# Designing a minibinder for a DUF5655 protein

Covering a protein surface displaces water, which suits nonpolar groups but leaves polar ones needing new partners. This site, on a DUF5655 domain-containing protein from Bacteroidota, presents both kinds across its strands and loops.

Target: MDYIAENPRIAHFFAGKSDITKSLFNHFIAEYYKIGHLHLVPTKTMIALATTGDDGPRIAWVSQLGKNFVHVVFPFRQLYPDNLCFTKMGQVPGSNQYNHHFRMYNPEDVNAEVKKFMKLAYKELG

Starting binder, 63 residues: RTFFQAVYEQADPAQRERLAEIVRLIGEDELDQMMQMSFHIDLDPAEIDAVMQRFVAEARARQ

Folding the sequences together gives this model.
Amino acid sequence: MDYIAENPRIAHFFAGKSDITKSLFNHFIAEYYKIGHLHLVPTKTMIALATTGDDGPRIAWVSQLGKNFVHVVFPFRQLYPDNLCFTKMGQVPGSNQYNHHFRMYNPEDVNAEVKKFMKLAYKELG
Amino acid sequence: RTFFQAVYEQADPAQRERLAEIVRLIGEDELDQMMQMSFHIDLDPAEIDAVMQRFVAEARARQ
């Protein structure tokens, strides 16, 4: 499925981006749609993944589209330090938000552990 | 104090000018959120400039 083509309001984020990066994004969204329905909501700089509508809870953020990677942040309400998939985790100062950073270079990076956290974000943040 | 404010206070004059340009293009709240979601928020000074150049380029692409 081409979620970029199906969502014209996010298409501008992909101007000048490689086919590799576009494919990684589409794969990540396809895997998320196996868990549940999402709304792909643009901000000025990022793509928010929301449930229940455009104004609904944000369960993840596509924060950077690199030359050969897609960067995703899960804004969990606690740290999950026992993991192999997050390259960075940290508390947003003065808040109960703990950003967990996942950088995807290959489709296989969306593995069982990542899918567990994708489901957890959907359940707990959605 | 936001992430943007913390970065701005540590930035040199050239970096502050780039941050101000980004604020004019996307607004302080969006820049702060983008910094919260950035892979390299706790960067050393040499990496801050590269991240800011990327932010400027991405902000200009949305014009």

All structures and outcomes here come from computation, not experiment. Each mutant is compared with the reference, the best design so far.

## Q36R

Q: Is Q36R predicted to bind more poorly than the reference?

A: No, about equally. In binder helix 3, Gln36 rests against target Val92, and its backbone hydrogen-bonds to Asn99. Arginine loses the Val92 contact but adds a backbone bond to Gln97, apparently an even trade. Gln36 stays.

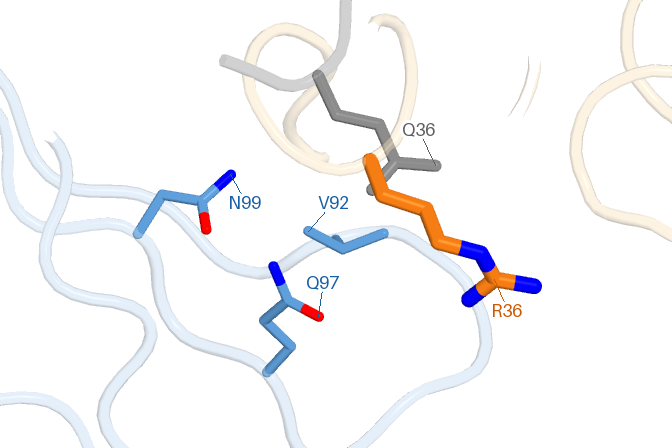
Q36R near target Val92, Gln97 and Asn99, with the old side chain gray, the new orange and target residues blue. Each close-up shows one of several predicted models, with close polar atoms joined by dashes; the discussion ignores those that don't recur across predictions.

## I26V

Q: Is I26V a predicted gain-of-affinity edit?

A: No, modelled affinity is essentially unchanged. Ile26, in binder helix 2, touches target Lys44 and Thr45 and makes a backbone bond to Lys44. The smaller valine keeps only the Lys44 packing, at little apparent cost. The reference stands.

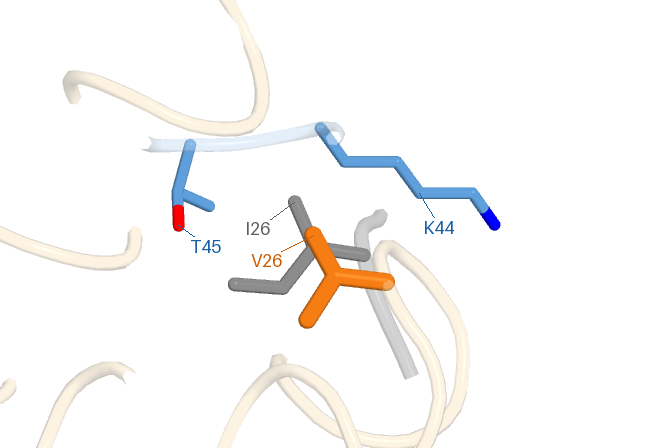
I26V near target Lys44 and Thr45.

## E30K + S38L + I41G

Q: Does E30K + S38L + I41G favour or disfavour predicted binding?

A: It disfavours it, leaving no reliable pose. Binder Glu30, in helix 3, hydrogen-bonds to target Thr43 and Thr45 and the backbone of Lys44 and Thr45. Lysine cannot accept those bonds, a plausible cause, although the peripheral Ser38 and Ile41 change too.

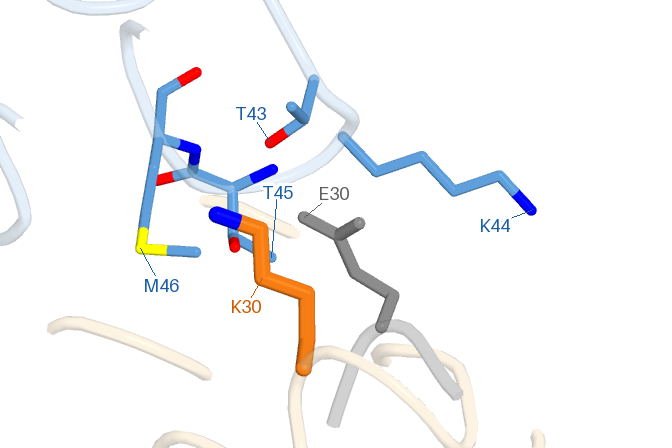
E30K, overlaid on the reference pose, near target Thr43, Lys44, Thr45 and Met46.

## E30D + I41V + D42N

Q: What does E30D + I41V + D42N do to computed affinity?

A: It lowers it, and placement becomes uncertain. Binder loop residues Ile41 and Asp42 have no lasting target contacts to lose. Suspicion falls on Asp30, which keeps the charge but is one carbon shorter.

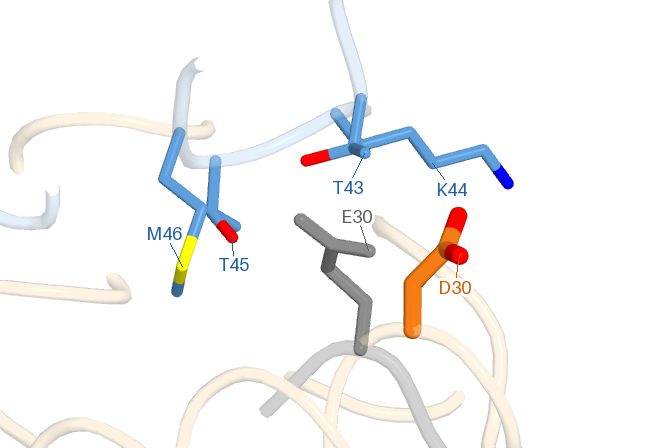
E30D near target Thr43, Lys44, Thr45 and Met46.

## E30S + I41K + D42E

Q: For E30S + I41K + D42E, is predicted binding tighter, looser or the same?

A: Looser, with no dependable pose. Serine lacks the reach and charge that binder Glu30 brings to the target's threonine loop, though the other edits may contribute. The starting design remains the reference.

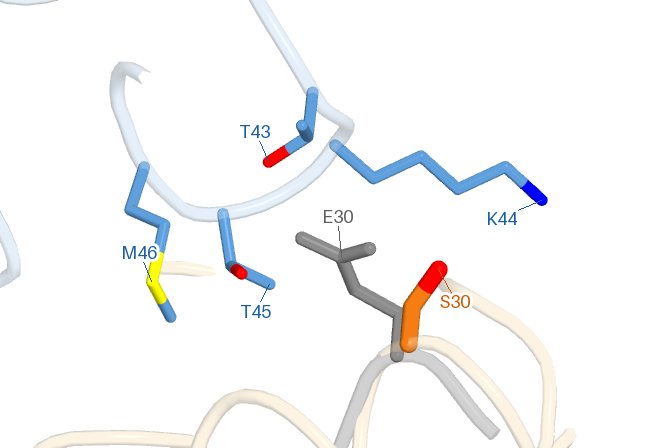
E30S near target Thr43, Lys44, Thr45 and Met46.

## D32N + M37L + I41T

Q: Consider D32N + M37L + I41T. Does it raise, lower or preserve modelled binding?

A: It raises it greatly. In binder helix 3, Leu37 keeps methionine's nonpolar partners, target Met46, Trp61 and Val73, and adds a backbone bond to Asn99. Unlike isoleucine, Thr41 lies against target Gln91 and Pro93, pairing backbones with Gln91. Asn32, like aspartate, makes no persistent contact.

Less flexible packing and a secured loop may both help, but no edit is isolated. All three enter the reference.

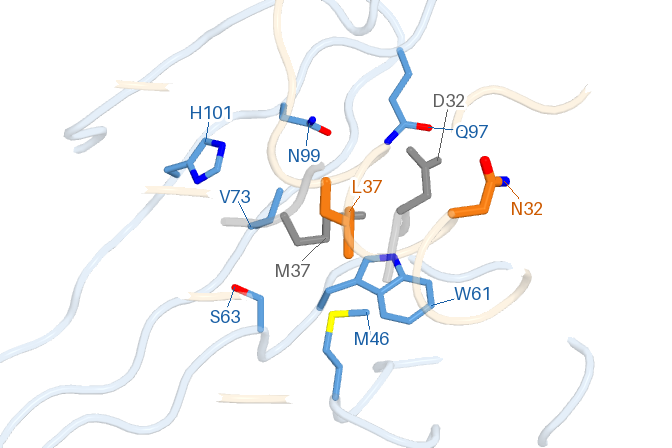
M37L and D32N, with target Met46, Trp61, Ser63, Val73, Gln97, Asn99 and His101.

## I22V + I26V + R62A

Q: Is I22V + I26V + R62A expected to be a poorer binder?

A: No, a better one. Binder position 22 stays off the interface, while Val26 retains packing against target Lys44 and Thr45 and gains a backbone bond to Lys44. In helix 4, Ala62 only grazes those residues, giving up arginine's Phe13 contact and its bond to the Thr45 backbone.

Removing a positive charge near Lys44 might help, but the contacts leave the gain largely unexplained. All three edits are kept.

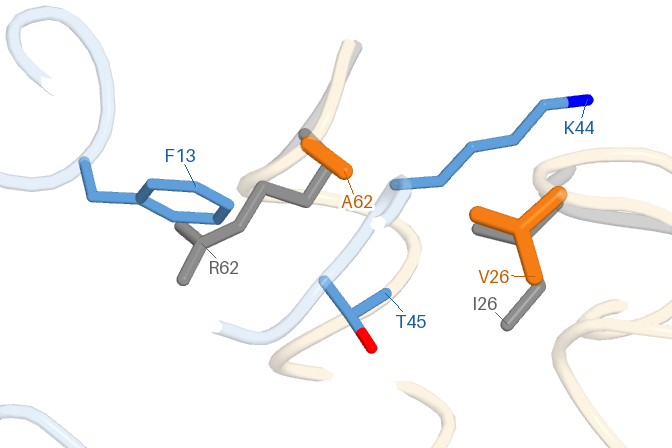
I26V and R62A, with target Phe13, Lys44 and Thr45.

## A57E

Q: Does A57E bring a predicted gain in affinity?

A: No, it stays about level. Neither alanine nor glutamate at this position in binder helix 4 engages the target steadily, so the charge presumably faces water. Ala57 stays.

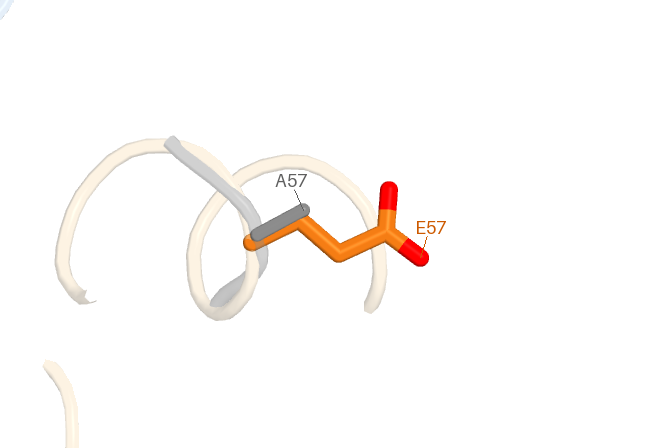
A57E, with no target residue close enough to draw.

## L37N + R54S + A62L

Q: Does L37N + R54S + A62L favour or disfavour modelled binding?

A: It strongly disfavours it, and no convincing pose emerges. Binder Asn37 would bring a polar amide to the target's greasy Met46, Trp61 and Val73. Shortening Arg54, which leans on target Gln64, or enlarging Ala62 could also hurt.

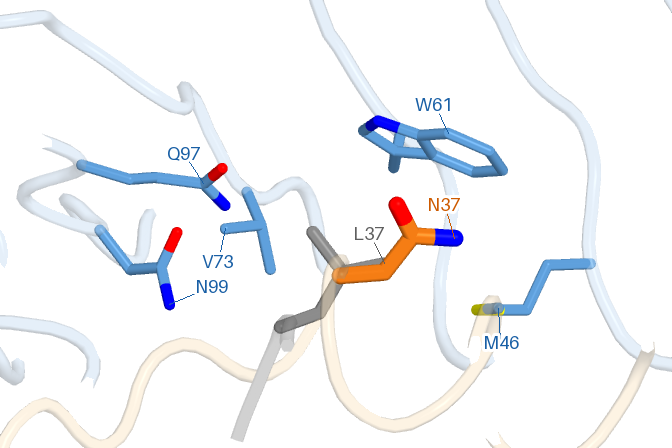
L37N, overlaid on the reference pose, near target Met46, Trp61, Val73, Gln97 and Asn99.

## V26A + Q36D + L37M

Q: What does V26A + Q36D + L37M do to predicted affinity?

A: It lowers it sharply, leaving the pose unresolved. The starting binder accommodates Met37, so that reversion seems an incomplete explanation. Ala26 offers less surface to target Lys44 and Thr45, and Asp36 puts a charge where the binder's backbone meets Gln97 and Asn99.

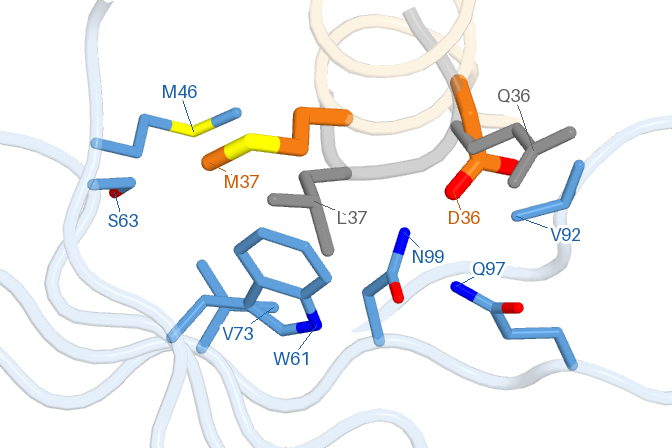
Q36D and L37M, overlaid on the reference pose, with target Met46, Trp61, Ser63, Val73, Val92, Gln97 and Asn99.

## V26R + E30L + L37V

Q: What is the computed verdict on V26R + E30L + L37V: tighter, looser or the same?

A: Much looser, with no trustworthy placement. Three binder contacts change together. Arg26 brings positive charge toward target Lys44, Leu30 cannot replace glutamate's hydrogen bonds, and Val37 may fall short of the Trp61 patch.

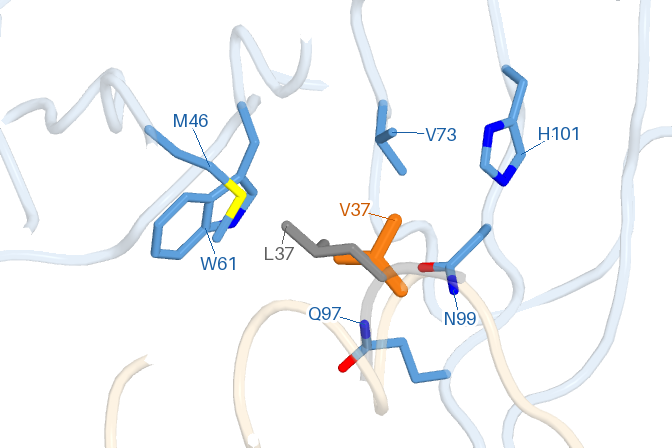
L37V, overlaid on the reference pose, near target Met46, Trp61, Val73, Gln97, Asn99 and His101.

## M34S + D42N + R54Q

Q: Consider M34S + D42N + R54Q. Is predicted binding raised, lowered or preserved?

A: Greatly lowered, without a credible pose. Binder Met34 covers target Thr45 and Arg54 meets Gln64, so shorter replacements may sacrifice packing at both. Asp42 only brushes target Met89, making it a weaker suspect.

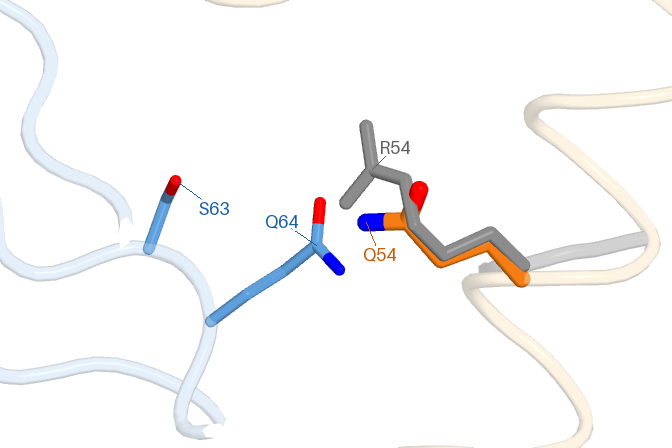
R54Q, overlaid on the reference pose, near target Ser63 and Gln64.

## E30P + M34L + F39Y

Q: Is E30P + M34L + F39Y modelled as a poorer binder?

A: Yes, far poorer, and its position is uncertain. Proline removes binder Glu30's carboxylate and may distort helix 3. That could mask any effect of reshaping Met34 beside target Thr45, or of adding a hydroxyl to loop residue Phe39, which skims Gln91, Val92 and Pro93.

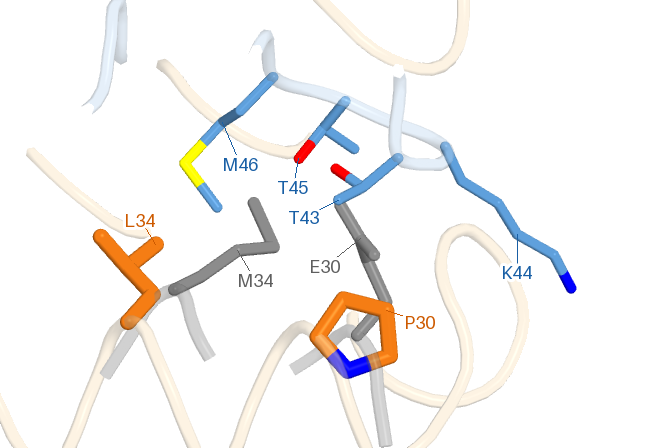
E30P and M34L, overlaid on the reference pose, with target Thr43, Lys44, Thr45 and Met46.

## E30D

Q: Is E30D a gain-of-affinity edit in the predictions?

A: No, computed affinity falls steeply and no reliable pose remains. Here the edit is isolated, so charge alone is evidently insufficient. Binder Glu30 probably needs its full length to reach the target's threonine hydroxyls and loop backbone together, which fits every replacement tried there.

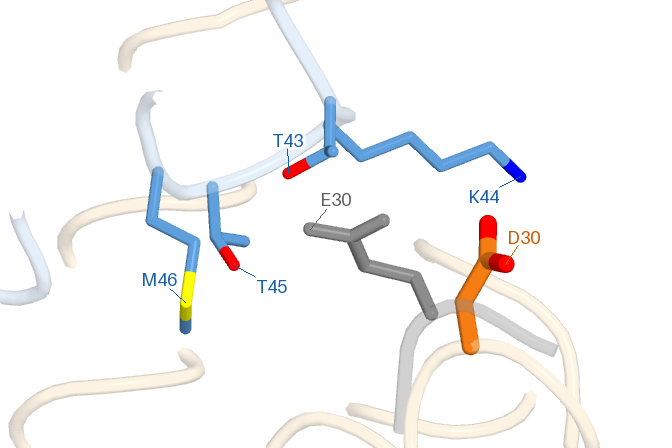
E30D near target Thr43, Lys44, Thr45 and Met46.

## M34L + L37T + F39Y

Q: Does M34L + L37T + F39Y favour or disfavour expected binding?

A: It disfavours it heavily, with no settled pose. Short, polar Thr37 seems ill suited to leucine's place against target Met46, Trp61 and Val73. However, M34L and F39Y are never tested alone and may share the blame. The reference is unchanged.

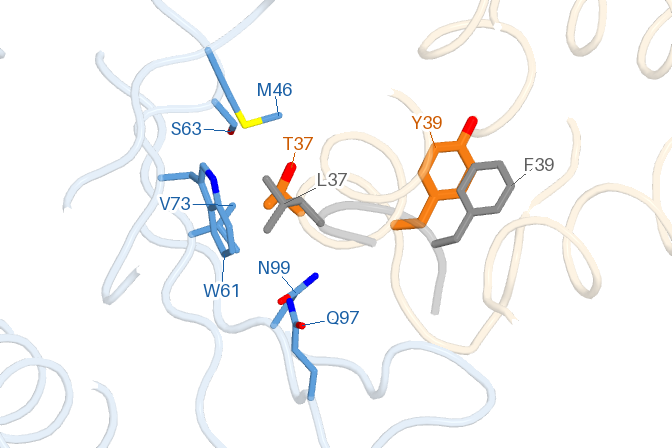
L37T and F39Y, with target Met46, Trp61, Ser63, Val73, Gln97 and Asn99.

## F3L

Q: What does F3L do to modelled affinity?

A: It raises it. Phe3, in binder helix 1, touches target Val92 and Pro93, whereas leucine touches only Pro93. The smaller side chain may fit more comfortably, though the contacts alone do not explain the gain. The edit is kept.

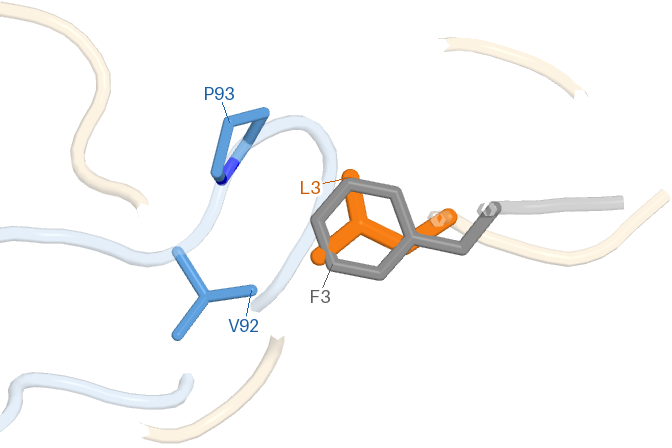
F3L near target Val92 and Pro93.

## What this target wants

The best design carries F3L + I22V + I26V + D32N + M37L + I41T + R62A and is predicted to bind far better than the start.

Final binder: RTLFQAVYEQADPAQRERLAEVVRLVGEDELNQMMQLSFHTDLDPAEIDAVMQRFVAEARAAQ

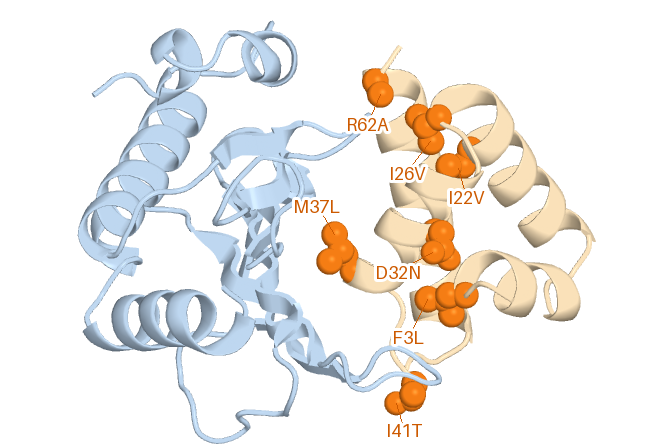
The final complex, with the target pale blue, the binder pale orange and changed side chains as orange spheres.

The predictions favour glutamate at binder position 30, hydrogen-bonding to the target's Thr43–Thr45 loop, with Val26 and Met34 packed alongside. They favour a sizeable nonpolar residue at 37, leucine in the best design, against target Met46, Trp61 and Val73, with Gln33 sharing that patch.

The binder backbone at 36, 37 and 41 supplies further hydrogen bonds, and His40 bonds to target Asn99 and His101. Binder Thr41 and Leu3 meet target Pro93, with leucine preferred over phenylalanine at 3, while Arg54 rests on Gln64.

Above all, the predictions argue against replacing Glu30, even with aspartate. Short or polar residues at 37, and trimming Met34 or Arg54, also look risky, although that evidence comes only from combined edits.